User: The target is a UEV domain-containing protein from Ixodidae.

Target sequence: MPQSLDQYLSSLLTKYHYADQAKKDITNALQHYRNLSPTSAQFVFNDGTKKELFCLDGTIPVTYKGATYNIPVCIWLLDTHPYNSPMCYVKPTAYMQIKVSRHVDQTGRVFLPYLHEWNPASSDLLGLIQVMIIVFGETPPVFSKPQEDGSPAYPPRATTGGVSSALPCH

Starting minibinder: QNEEDKAAVRNFKRFFRYAISILKKLIKLIKNDPEANKERIEDLIEELEVMIKILKMLIKEFEKNGIDIYAVQ

Predicted complex (target, then binder):
């Protein structure tokens, strides 16, 4: 990047109503979760409306049955952040699929009481990520897809351990 | 106190305030109509369980790093 993180975040938050508060919240989360990347992208709402919104895109570390997995997520901030809750998605890779639960739907949308009960006085991105890590450690949001077949030929080598970004599903 | 310790204490305080707000909402739901609010009551109980886990993890980190857990404000 040609600029400091502070300058970069400011450039992504030009249309945000509370940019300084949002930047502080984002910076604090990134200090703890370095595998998330700040970016801006077009978000399409259910009514077809399109907005350029800030998002944190990457992975969060989830421990399930003693092993740590890098779970792919994106966290979208409305232009009123922190006064309205983020929109969170699990983003499966080609080698994993979503496990639907009361917390994750077929699109990967995340539903948590932390999001529903969001309060700018006591809720923040760091807290949200920590809640996701606990909840996903108990009810995994993704699992590995079955291998296509047992052929050793041209597919990329299967990874040899549980270090894949997908939680094991048995 | 270094800046990391201050940040850890602030994080603990935010979770603690959040947990109190959830408990207050839970009390209101139980007093007003627990049967009609059963599903939401169950959701908030599970959220409190998550908060307790997080607070326990933070306390364990404070003890590991020599941070006095009684100095949390």
């Amino acid at each position: 990047m040609p600029q400091s993180l502070d300058q970069y975040l400011s450039s992504l938050l030009t249309k945000y109503h509370y940019a300084d508060q949002a930047k502080k919240d984002i910076t604090n989360a990134l200090q703890h979760y370095r595998n998330l990347s700040p970016t801006s992208a077009q978000f399409v709402f259910n009514d077809g409306t399109k907005k350029e919104l800030f998002c944190l895109d990457g992975t969060i570390p989830v421990t399930y049955k003693g092993a740590t997995y890098n779970i792919p997520v994106c966290i979208w901030l409305l232009d009123t952040h922190p006064y309205n809750s983020p929109m969170c998605y699990v983003k499966p890779t080609a080698y994993m699929q979503i496990k639907v639960s009361r917390h994750v739907d077929q699109t990967g949308r995340v539903f948590l009481p932390y999001l529903h009960e969001w309060n700018p006085a006591s809720s923040d991105l760091l807290g949200l990520i920590q809640v996701m890590i606990i909840v996903f450690g108990e009810t995994p949001p993704v699992f590995s897809k079955p291998q296509e077949d047992g052929s050793p030929a041209y597919p990329p080598r299967a990874t040899t351990g549980g270090v894949s970004s997908a939680l094991p599903c048995h | 106190q270094n800046e990391e310790d201050k940040a850890a204490v602030r994080n603990f305080k935010r979770f603690f305030r959040y947990a109190i707000s959830i408990l207050k909402k839970l009390i209101k739901l139980i007093k007003n109509d627990p049967e009609a609010n059963k599903e939401r009551i169950e959701d908030l109980i599970e959220e409190l369980e998550v908060m307790i886990k997080i607070l326990k993890m933070l306390i364990k980190e404070f003890e590991k790093n020599g941070i006095d857990i009684y100095a949390v404000q």

All structures and binding effects here are computed rather than measured.

The first variant combines F15L and Y18K in binder helix 1 with E46I in helix 2. What happens?

Model: F15 rests on target G127 and Q130, Y18 on target Y114, E117 and S122, and E46 pairs with target R102. The variant is computed to be strongly unfavorable. No reliable binding pose emerges, possibly because two aromatic rings disappear together. The starting design remains the reference.

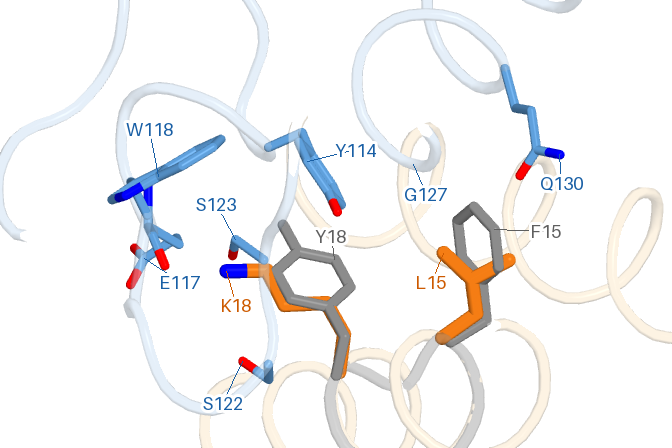
Y18K and F15L near target Y114, E117, G127 and Q130, with old side chains gray, new ones orange and target residues blue. Each close-up shows one of several predicted models, with close polar atoms joined by dashes; a bond that most other predictions lack is treated as absent in the text.

User: What about N11Q and R14K in helix 1?

Model: N11 touches target L126, while R14 contacts target S122 and S123 and forms a salt bridge with D124. The pair is expected to help and becomes the reference. K14 keeps the bridge, and Q11 adds a hydrogen bond to target D124, perhaps thanks to glutamine's longer reach.

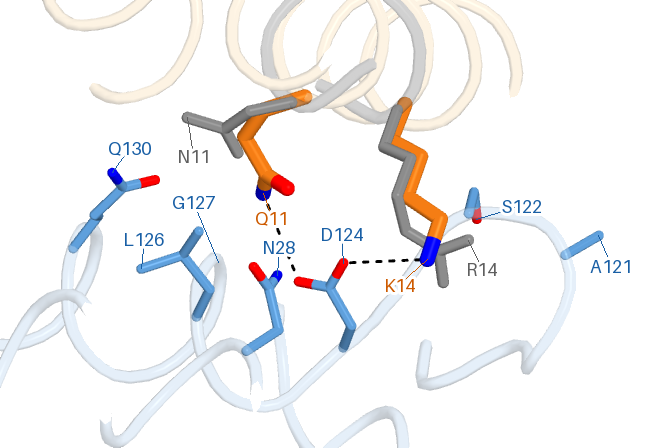
R14K and N11Q beside target S122, D124 and L126.

User: And Y18F with I59L and K60E?

Model: Y18 lies against target Y114 and hydrogen-bonds to its backbone; I59 and K60, in helix 2, make no lasting contact. The computed effect is neutral, so the reference stands. F18 packs against target Y114, E117 and S122, suggesting that the ring matters more than the hydroxyl.

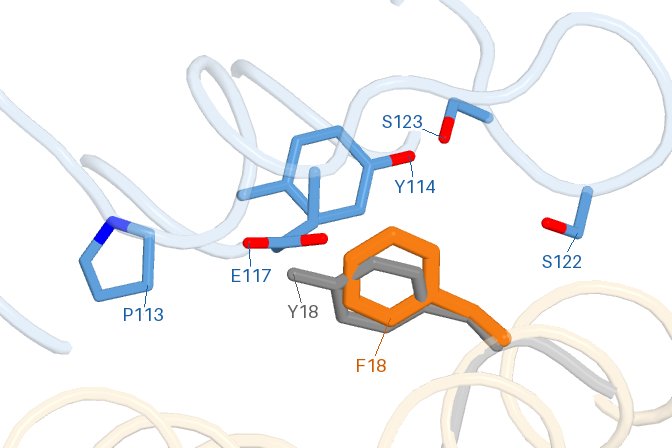
Y18F among target Y114, E117 and S122.

User: How do Y18R, K25E and E46K fare?

Model: Y18 engages target Y114, while K25 and E46 form salt bridges with target E117 and R102, respectively. These mutations are expected to hurt badly. There is no dependable pose, but losing the ring while placing like charges at both bridges is a plausible cause.

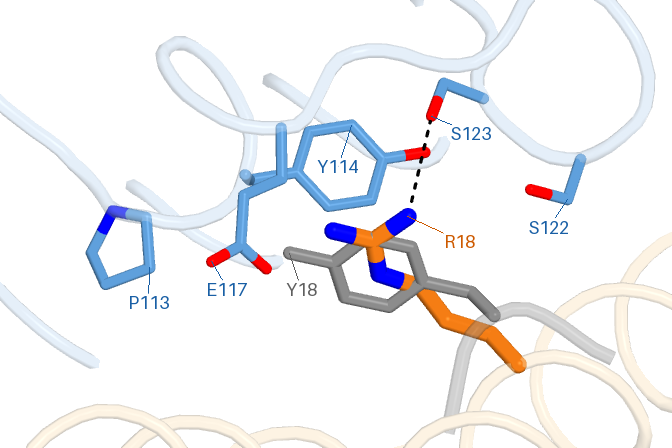
Y18R near target P113, Y114 and E117.

User: What do R17I, L44K and I54L do?

Model: R17 bonds to the backbone of target A121. In helix 2, L44 grazes target P113 and E117, and I54 sits on target V131 and I134. The combination is computed to be very unfavorable. I17 meets target S122, and L54 retains the hydrophobic contacts. K44 pairs with target E117, which loses binder I22 and R40 and lies near binder E47, so disruption around that acid may contribute.

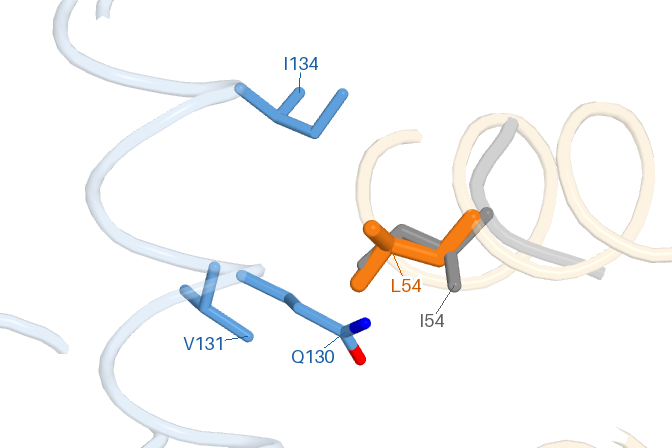
I54L against target Q130, V131 and I134.

User: What about R17Y, S21R and N32E in helix 1?

Model: R17 has its bond to target A121, whereas S21 and N32 have no regular partner. This variant is computed to be favorable, and all three mutations enter the reference. R21 hydrogen-bonds to target S122 and the E117 backbone and leans on N119. Y17 only brushes target S122 and E32 stays unengaged, so arginine's reach is the likeliest explanation, though it is not isolated.

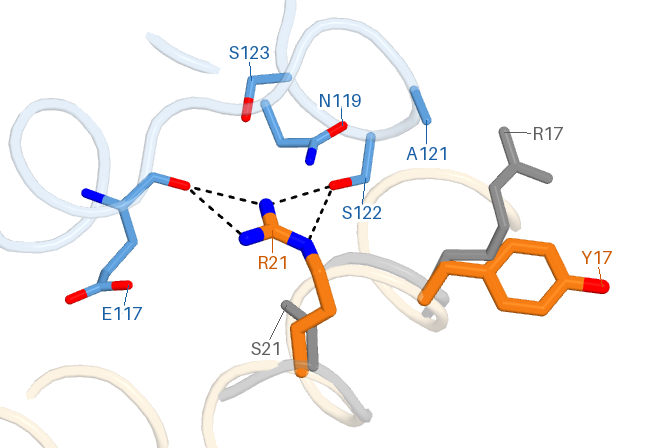
S21R and R17Y beside target E117, N119, A121 and S122.

User: How about Y17M, Y18V and I54A?

Model: Y17 skims target S122, Y18 bonds to the target backbone at P113 and Y114, and I54 covers target V131 and I134. The set is expected to hurt. M17 and V18 touch target S122, while A54 hardly reaches target I134. The smaller side chains at 18 and 54 probably leave gaps.

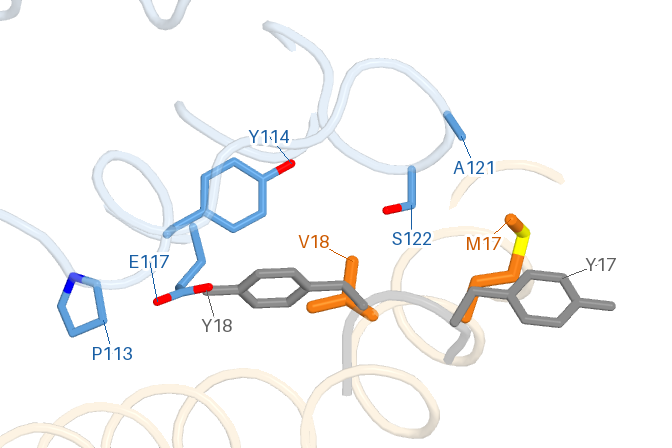
Y18V and Y17M near target P113, Y114 and S122.

User: And L44I with E46Y?

Model: L44 lightly touches target P113, and E46 pairs with target R102. Little change is expected, and the reference stays. I44 remains peripheral, while Y46 lies on target H103 and V135 and hydrogen-bonds to E138, which may offset the lost bridge.

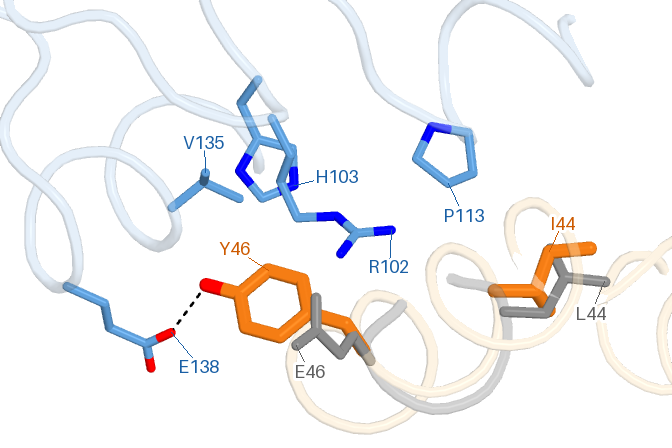
E46Y and L44I near target R102, H103, P113, V135 and E138.

User: What follows from I22R, E46W and M51F?

Model: I22 rests against target E117, E46 bridges to target R102, and M51 just reaches target V131. The result is computed to be unfavorable. W46 contacts target H103, P113 and V135, and F51 meets target Y114 and V131. R22 pairs with target E117 as binder K25 lets go. These added contacts do not explain the decline.

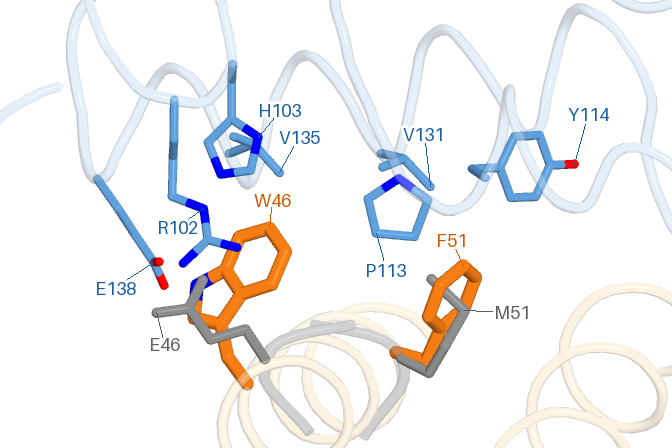
E46W and M51F among target H103, P113, Y114, V131 and V135.

User: What about F15N and R21F?

Model: F15 covers target G127 and Q130, and R21 engages target E117, N119 and S122. Predicted binding is essentially unchanged, so neither is kept. N15 hydrogen-bonds to target Q130 and F21 lies across target E117 and N119, suggesting that packing can replace hydrogen bonds at position 21.

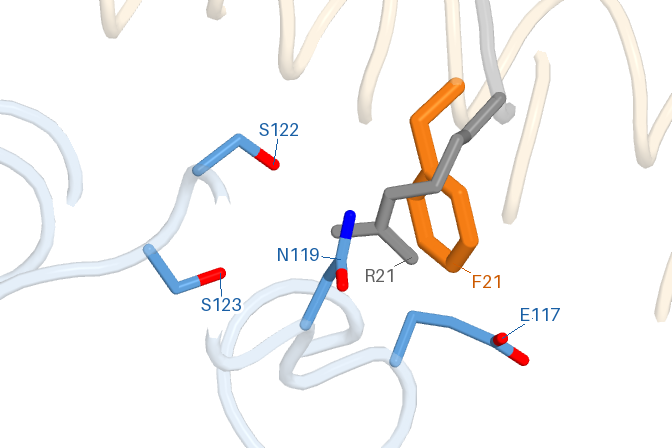
R21F beside target E117, N119 and S122.

User: And R21K, E47T and K53L?

Model: R21 holds target E117, N119 and S122. E47 touches target P113 and bonds to the Y114 backbone, and K53 pairs with target E138. Together the mutations are expected to hurt severely. K21 scarcely touches target N119, T47 keeps only target P113, and L53 meets target I134. Losing several polar links with little replacement may be the cause.

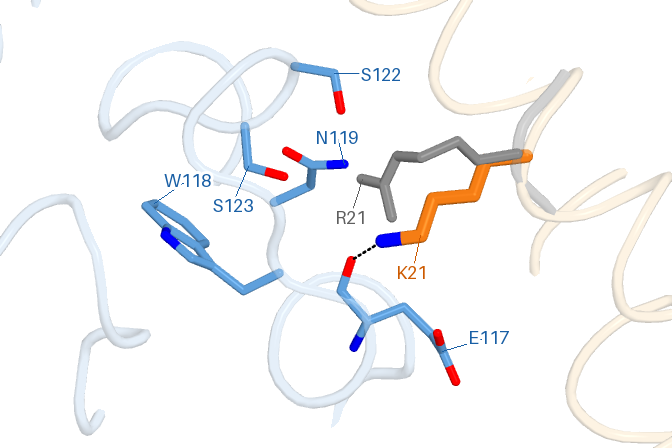
R21K near target E117, N119 and S122.

User: How do D43F and E47I compare?

Model: In helix 2, D43 pairs with target R102, and E47 contacts target P113 and Y114. This pair is computed to be unfavorable. Both new side chains meet target P113, with F43 also reaching target H116 and I47 target E117. Binder Y18 switches backbone partners and R21 loses its backbone bond, hinting at a disturbed fit.

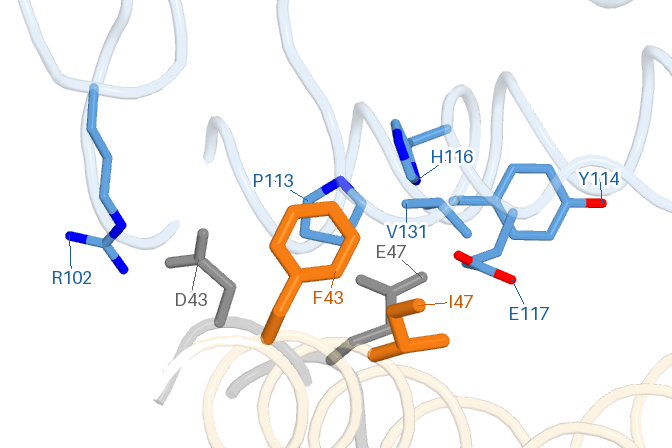
E47I and D43F near target R102, P113, H116 and E117.

User: What happens with K14Q, F15Y and I54V?

Model: K14 bridges to target D124, F15 lies on target G127 and Q130, and I54 on target V131 and I134. The effect is computed to be highly unfavorable. Q14 and Y15 both hydrogen-bond to target D124, which loses its bond to binder Q11, and V54 touches only target Q130. The missing charge pair and hydrophobic packing could both contribute.

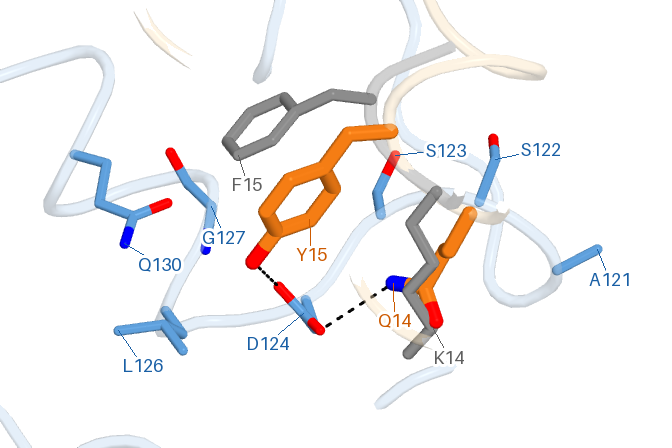
F15Y and K14Q beside target S122, D124, G127 and Q130.

User: What about K25F, E46D and E47D?

Model: K25 and E46 pair with target E117 and R102, respectively, and E47 bonds to target Y114. The variant is computed to be neutral and is not adopted. F25 still packs against target E117, D46 keeps its bridge, and D47 touches target P113. The lost salt bridge and backbone bond appear dispensable here.

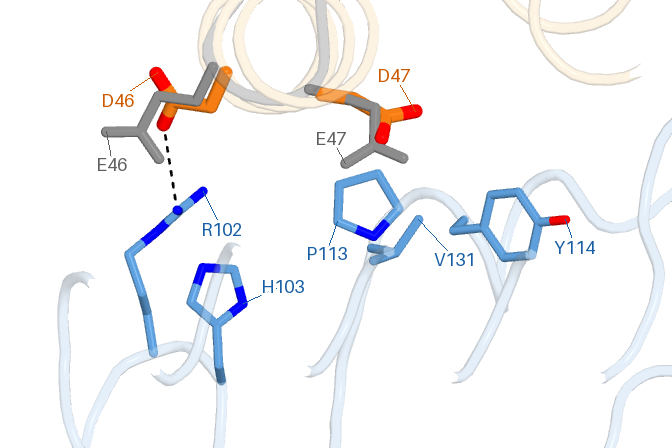
E47D and E46D near target R102, P113 and Y114.

User: And E47D with K53E?

Model: E47 contacts target P113 and Y114, and K53 bridges to target E138. No real difference is expected, leaving the reference in place. D47 stays on target P113 and E53 rests on target I134, so a positive charge at 53 seems optional.

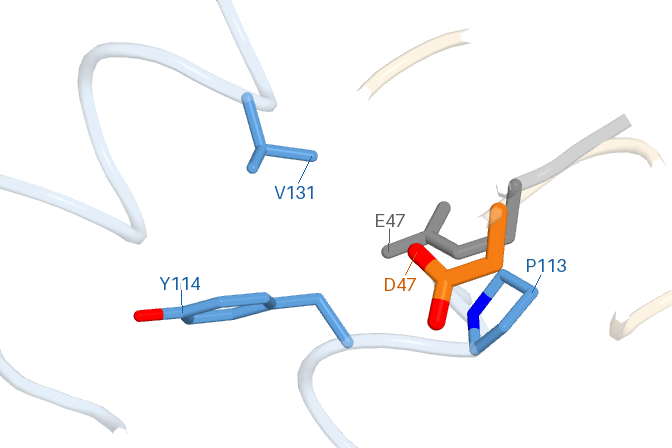
E47D beside target P113, Y114 and V131.

User: What do F12Y, F15N and E47G do?

Model: F12, in helix 1, has no stable target partner, F15 meets target G127 and Q130, and E47 meets target P113 and Y114. Computed binding stays about level. Y12 remains unengaged, N15 bonds to target Q130, and G47 only grazes target P113. Binder D43 also loses its salt bridge, suggesting that neither this bridge nor the E47 side chain is essential.

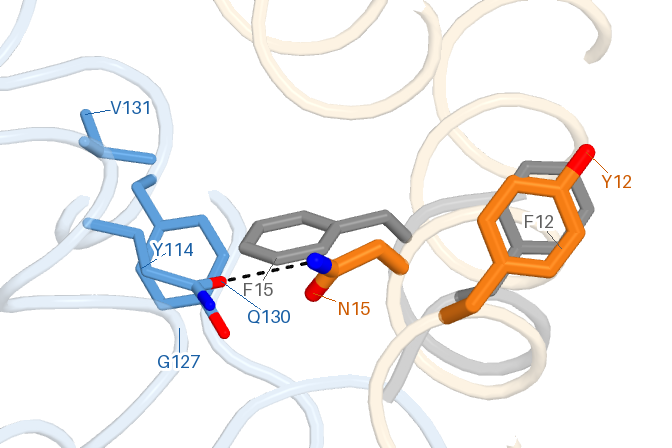
F15N and F12Y with target G127, Q130 and V131.

User: Which design is best overall, and what does this target want?

Model: The best carries N11Q, R14K, R17Y, S21R and N32E, and its binding is computed to be far more favorable than that of the starting design.

Its sequence: QNEEDKAAVRQFKKFFYYAIRILKKLIKLIKEDPEANKERIEDLIEELEVMIKILKMLIKEFEKNGIDIYAVQ

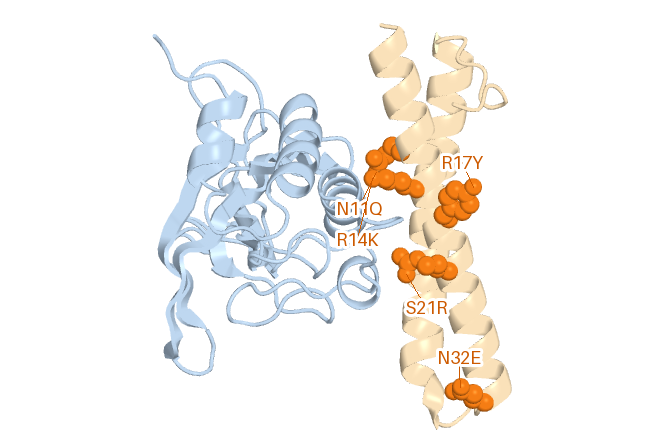
The whole final complex, with the target pale blue, the binder pale orange and side chains that differ from the start as orange spheres.

On binder helix 1, the predictions favor a hydrogen-bonding glutamine at 11 and a positive residue at 14, both facing target D124. They also favor an aromatic ring at 18 against target Y114, and a side chain at 21 that spans target E117 and N119, as arginine or phenylalanine does. On helix 2, they favor isoleucine at 54 on target V131 and I134, flanked by the hydrophobic binder residues V50 and M57.

Binder positions 15, 25, 46, 47 and 53 tolerate some substitutions. The predictions argue against combinations that remove the ring at 18, replace I54, bring extra positive charge to target E117 from 22 or 44, put hydrophobic residues at both 43 and 47, or strip the polar links at 21, 47 and 53 together. Because every variant changes several residues, each single-position preference remains an inference.